Q: The target is a YdhG-like domain-containing protein from Nitrospira: MKRKQAIPKIVDDYLAGFPHAVQASLRKIRATIKRAAPGAKESISYGIPTFTLNGPLIYFAGFNAHIGIYPITATLRRQFLKELSEYLSGKATAKFRLGQPIPYTLIEQIVRFRVKENVVEANKMKMARAQKKGRRYGQENHCKK

The starting design is a 69-residue minibinder: QKIMTKEEFIEEFGEDLFEYFKKNIKLLVEKYKDKEKIIKILRKGPKNFGISPGTLEFLIEVFLDIWDN

Where do they meet?

A: Every structure and outcome here is computed, and none is measured. The binder's F21, L42, F49, I51 and L59 gather around Y46 in a target loop. Its second helix runs past target I7, I48, F63 and H66, while its first helix hydrogen-bonds to the target loop from K91 to T93. Each mutant is compared with the reference, meaning the best design so far.

Q: Binder K47, in helix 3, only grazes target P56. What does K47R do to binding?

A: It leaves predicted binding about the same. Arginine brushes target T52 and P56, so the mutation probably just trades one positive charge for another at the edge of the site.

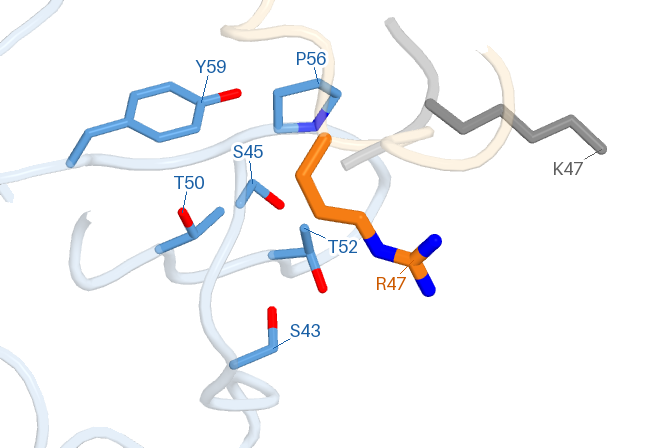
K47R is shown with the old side chain in gray, the new one in orange, and target S43, S45, T50, T52, P56 and Y59 in blue. In every panel, a dashed line is a polar contact in that particular model; the description keeps to bonds found in a majority of the models.

Q: Binder E11, in helix 1, rests against target K91, and their backbones share a hydrogen bond. How should E11L affect target engagement?

A: Little change is expected. Leucine loses the packing but keeps the backbone bond, which needs no particular side chain. Elsewhere, binder L27 reaches target Q5, while binder D16 loses its salt bridge to target K95 and binder F49 its backbone bond to target Y59.

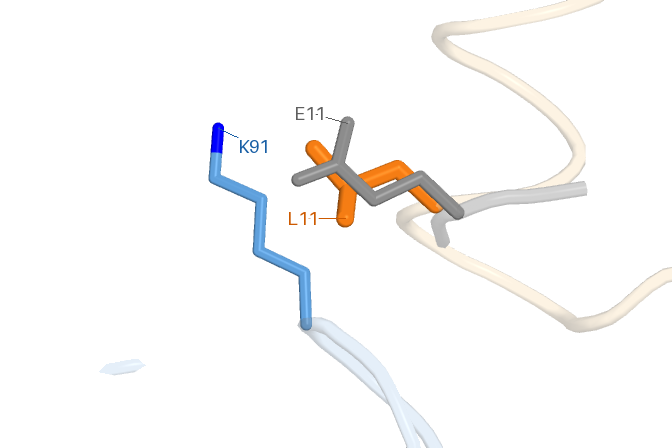
E11L is shown with target K91.

Q: Binder G45, in helix 3, has only slight contact with target Y46. Does the G45E mutant hold on more tightly?

A: Seemingly not; its modelled grip stays similar. Glutamate lies against target S45 and Y46, and binder L27 meets target Q5, but the salt bridge from binder D16 to target K95 goes. Gains and losses may cancel.

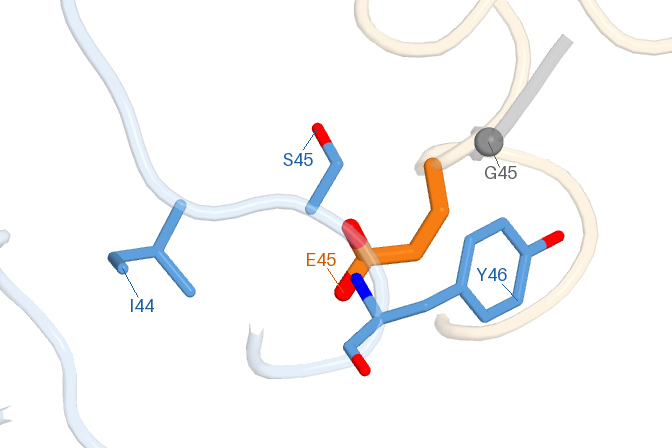
G45E is shown with target I44, S45 and Y46.

Q: Binder F49, in helix 3, sits against target S45, Y46, I48 and Y59, with a backbone hydrogen bond to that last tyrosine. What does F49M do?

A: It greatly enhances predicted binding, and this mutant becomes the reference. Methionine keeps the same neighbours without the backbone bond. Binder N48 now hydrogen-bonds to target S45, the backbone of binder F13 bonds to target T93, and binder Y20 touches target Y14. A flexible hydrophobic chain may fit here better than a rigid ring, letting the surrounding interface settle.

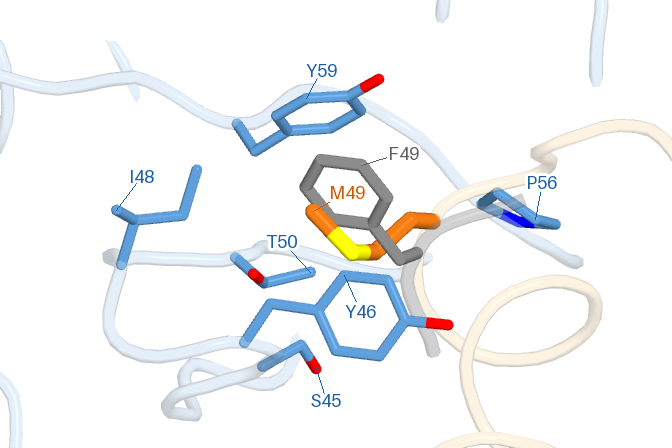
F49M is shown with target S45, Y46, I48, T50, P56 and Y59.

Q: Binder N24, in helix 2, touches target I7 and Y46 and hydrogen-bonds to the latter's backbone. What follows from N24F?

A: Stronger engagement is predicted, so N24F joins F49M in the reference. The ring covers target I7, Y46 and G47. Burying this largely nonpolar patch probably outweighs losing the hydrogen bond and some packing elsewhere, on target Y14, F63 and K91.

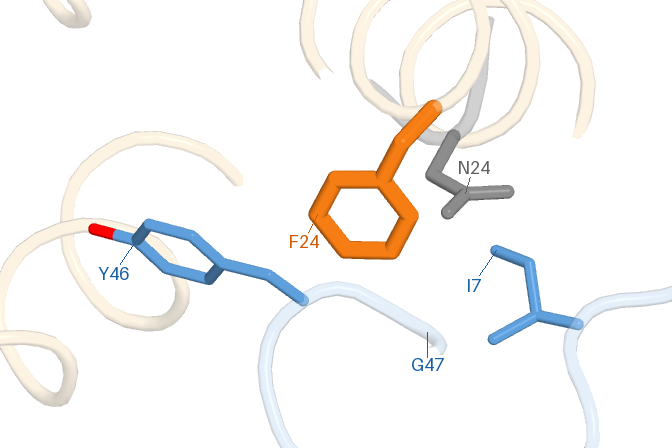
N24F is shown with target I7, Y46 and G47.

Q: Binder G45 still just skims target Y46. Does G45I tighten the hold?

A: Seemingly not; the predicted grip loosens sharply. Isoleucine presses on target Y46, while binder I51 loses its contact with that ring. Since glutamate is tolerated in the starting design, the trouble may be isoleucine's branching close to the backbone, though the two backgrounds differ.

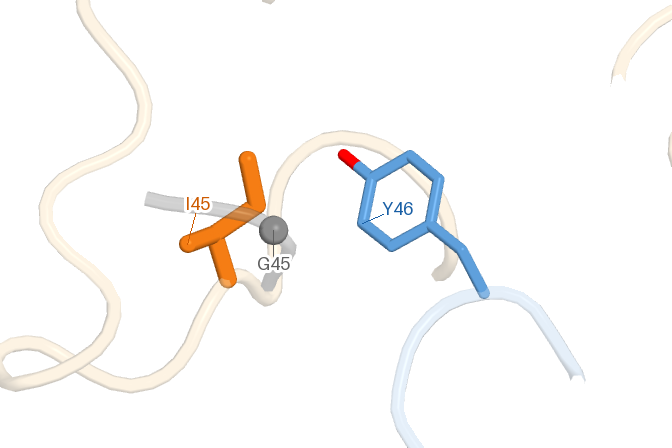
G45I is shown with target Y46, with the old binder laid onto the new pose.

Q: Binder L17 touches target Y70, and binder F24 covers target I7, Y46 and G47. Binder K47 grazes target P56, and binder N48 bonds to target S45. What do L17W, F24L, K47L and N48T do together?

A: They impair predicted binding. Tryptophan meets target I48, Y59 and F63 instead of Y70, and binder L24 misses target G47, while the other two positions keep their contacts. Binder Y20 gains a bond to the backbone of target Y46, but binder E12 loses its bond to target T93 and binder F21 leaves target I48. No single mutation can be blamed.

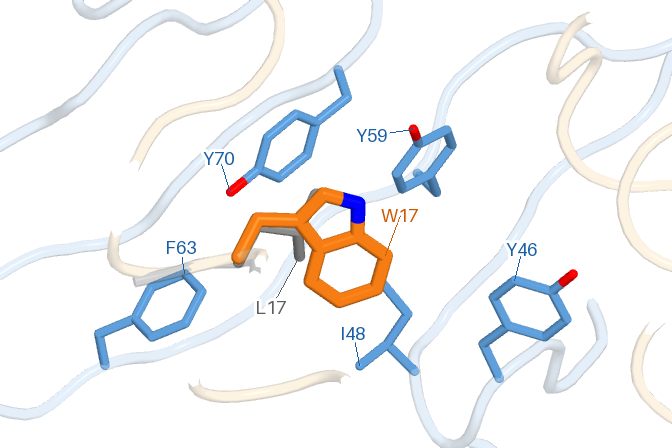
L17W is shown with target Y46, I48, Y59, F63 and Y70.

Q: Binder I3 lies in a loop with no lasting target contact. What is the consequence of I3M?

A: Engagement is expected to stay much the same. Methionine finds no steady partner either, presumably because the position lies outside the interface.

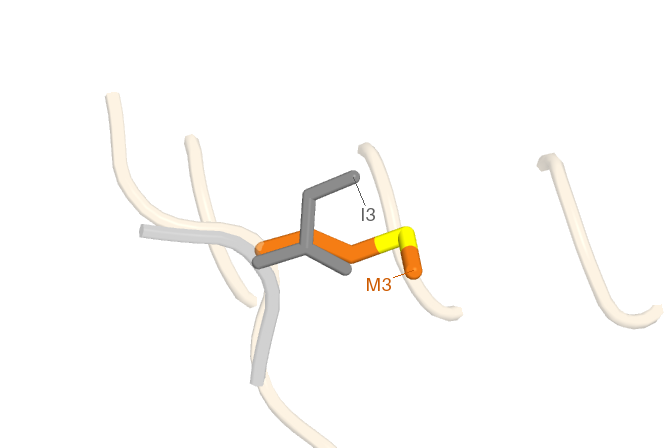
I3M is shown with no target residue close enough to be drawn.

Q: Binder P46, in helix 3, lightly brushes target P56. Does the P46Q mutant hold on more tightly?

A: Apparently not; its computed grip is similar. Glutamine brushes target Y46 instead. Binder L17 gains contact with target F63, while packing on target A92 and H66 thins, perhaps an even trade.

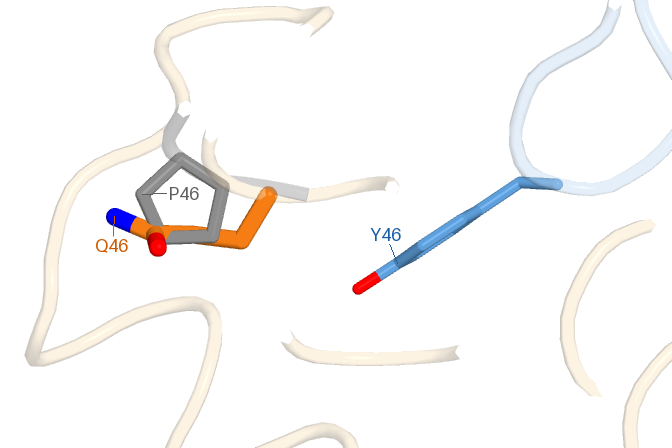
P46Q is shown with target Y46.

Q: What does P46F do, replacing that same proline beside target P56?

A: It impairs predicted binding. Like glutamine, phenylalanine only skims target Y46, and binder L17 again reaches target F63. The contacts do not explain why it fares worse.

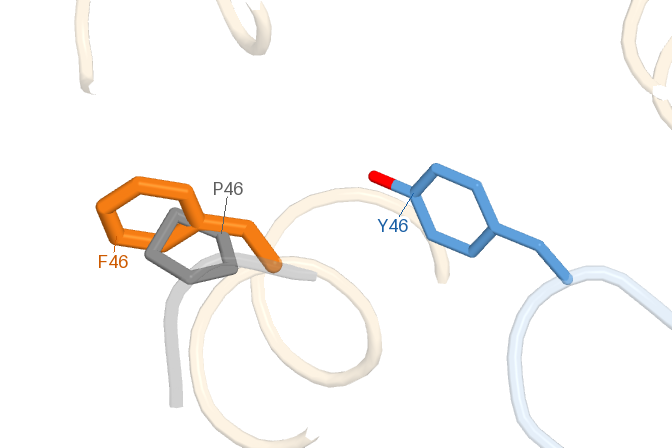
P46F is shown with target Y46.

Q: Binder D16, in helix 2, lies against target F63 and H66 and hydrogen-bonds to the histidine. How should D16R affect engagement?

A: Much weaker engagement is predicted. Arginine keeps the packing but loses the hydrogen bond, and binder N48 exchanges its bond to target S45 for contact with target T52. With target K95 nearby, this spot probably suits a short, negative hydrogen-bond acceptor far better than a long, positive chain.

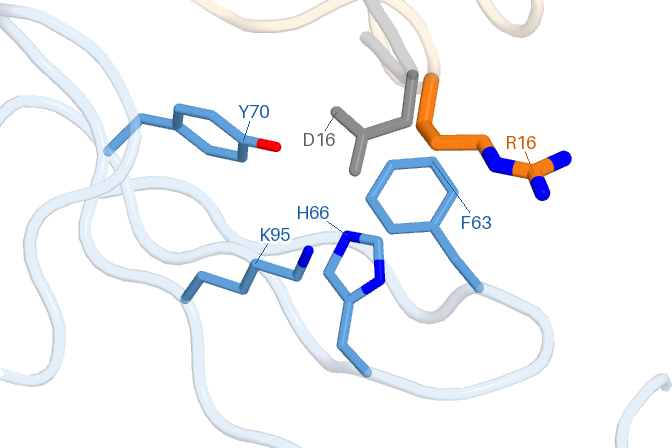
D16R is shown with target F63, H66, Y70 and K95.

Q: Binder E11 has a salt bridge to target K91, and binder L17, L42 and N48 contact target Y70, Y46 and S45 respectively. Does combining E11F, L17F, L42Y and N48H tighten the hold?

A: Seemingly not; the predicted grip is far looser. The binder cannot be placed reliably on the target, so its new contacts are unknown. Adding so many rings may crowd the interface, but their effects cannot be separated.

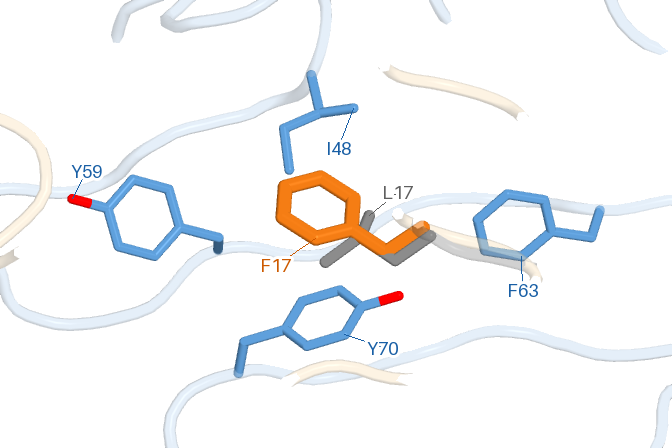
L17F is shown with target I48, Y59, F63 and Y70.

Q: Binder E12, in helix 1, touches target A92, and its backbone bonds to target K91, A92 and T93. What does E12M do?

A: It leaves modelled binding essentially unchanged. Methionine leans on target K91 instead of A92, and the backbone bonds all persist. They probably matter more here than the side chain does.

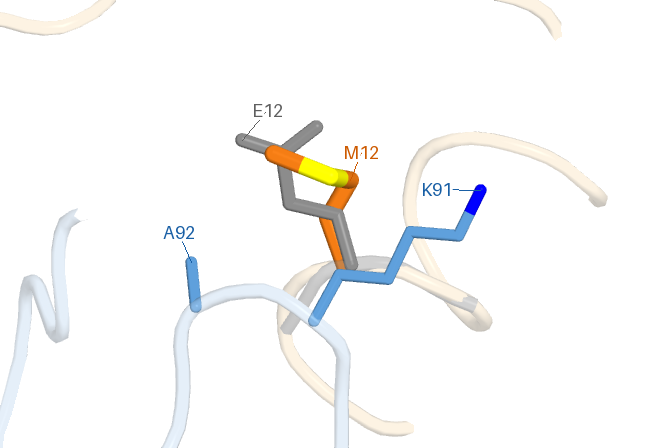
E12M is shown with target K91 and A92.

Q: Binder Y20, in helix 2, touches target I48 and bonds to the backbone of target G47, while binder I51, in a loop, rests on target Y46. What if Y20V and I51L are combined with E12M and P46Q, whose old residues meet target A92 and P56?

A: Stronger engagement is predicted, and all four mutations enter the reference. Binder V20 meets target F63, and binder M12 lies against both target K91 and A92. Binder Q46 and L51 graze target Y46, with the leucine also brushing target Y59. Binder D16 and F21 lose packing on target H66 and I48 respectively. E12M and P46Q each change little alone, so the gain may come from Y20V, I51L or the combination.

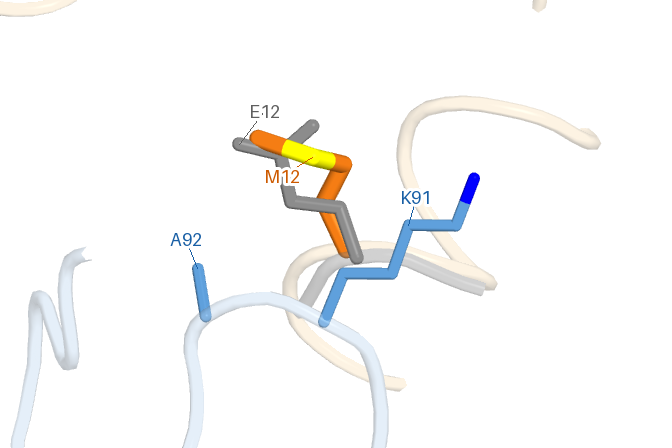
E12M is shown with target K91 and A92.

Q: Binder L42, in helix 3, holds target Y46 through packing and a backbone hydrogen bond. Does the L42Y mutant grip more tightly?

A: Apparently not; its computed grip loosens. Tyrosine keeps both interactions, but binder M12 loses its backbone bond to target K91. The larger side chain may shift the binder enough to disturb that separate contact.

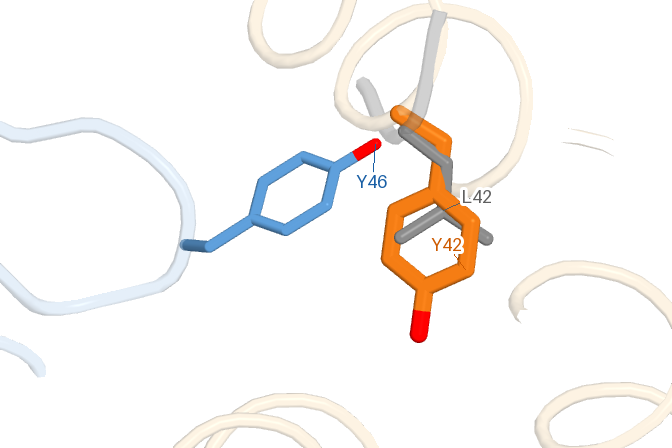
L42Y is shown with target Y46.

Q: Binder F13 meets target A92 and T93, binder L17 touches target Y70, and binder F24 and M49 sit around target Y46, also reaching G47 and I48 respectively. What do F13R, L17I, F24M and M49I do together?

A: They impair predicted binding. Binder R13 bonds to target Y59, and binder I17 adds target F63. However, binder positions 12 and 13 stop packing against target A92, and binder M24 misses target G47. Binder I49 loses target I48, though binder F21 regains it. Poorer nonpolar fit may outweigh the gains, but no mutation is isolated.

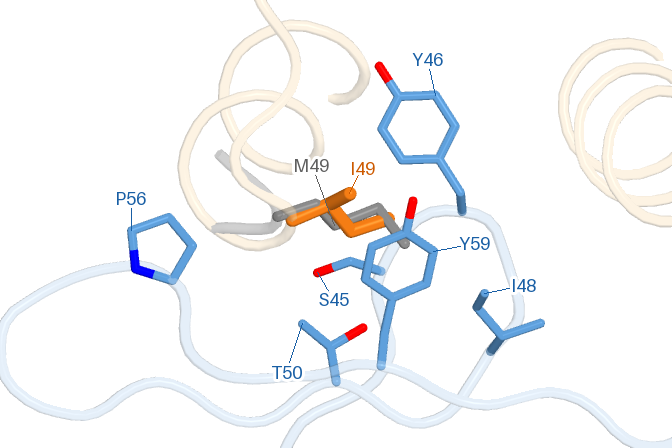
M49I is shown with target S45, Y46, I48, T50, P56 and Y59.

Q: Binder F21 and F24 press on target Y46, which binder G45 and L51 only brush. What follows from F21V, F24M, G45H and L51I?

A: Weaker engagement is expected. All four new side chains contact target Y46, and the histidine also bonds to its backbone and touches target S45. Binder Q46 gains a backbone bond to target Y46, and binder L17 reaches target I48. Yet binder M24 lacks the phenylalanine's contact with target I7, and binder M12 loses its backbone bond to target K91. The added contacts may not make up for the lost aromatic rings, though the cause is unresolved.

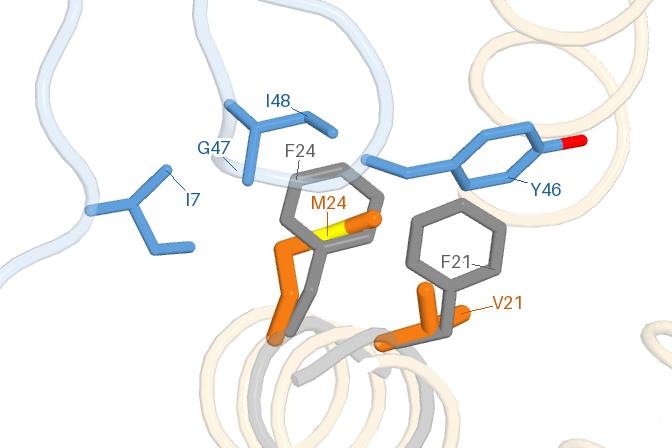
F24M and F21V are shown with target I7, Y46, G47 and I48.

Q: Which design comes out best?

A: It is the one carrying E12M, Y20V, N24F, P46Q, F49M and I51L: QKIMTKEEFIEMFGEDLFEVFKKFIKLLVEKYKDKEKIIKILRKGQKNMGLSPGTLEFLIEVFLDIWDN

Its predicted binding is far better than the starting design's, and its interface is modelled with confidence.

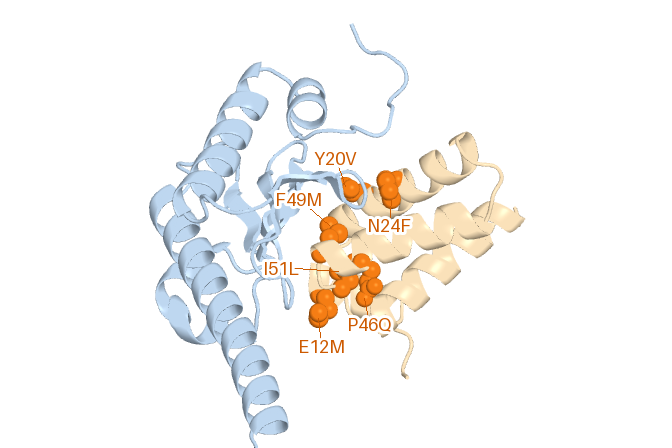
The whole final complex is shown with the target in pale blue, the binder in pale orange, and side chains that differ from the start as orange spheres.

Q: What does this target want from a binder?

A: The predictions favor a hydrophobic surround for target Y46, built from binder F21, F24, L42, M49 and L59. The clearest preferences are for flexible methionine at binder position 49 and phenylalanine at 24, which joins binder L27 and L28 against target I7.

They also favor polar anchors on the binder: a short acidic residue at 16 facing target H66 and K95, a hydrogen-bonding side chain at 48 for target S45, and backbone bonds from positions 11 to 13 to target K91, A92 and T93. Valine at binder position 20 and leucine at 51 are supported only as part of a group.

They disfavor arginine at binder position 16, isoleucine at 45, tyrosine at 42 and phenylalanine at 46, as well as several new rings at once. Extra contact with target Y46 is not enough by itself, and appears most useful when the rest of the interface keeps its anchors.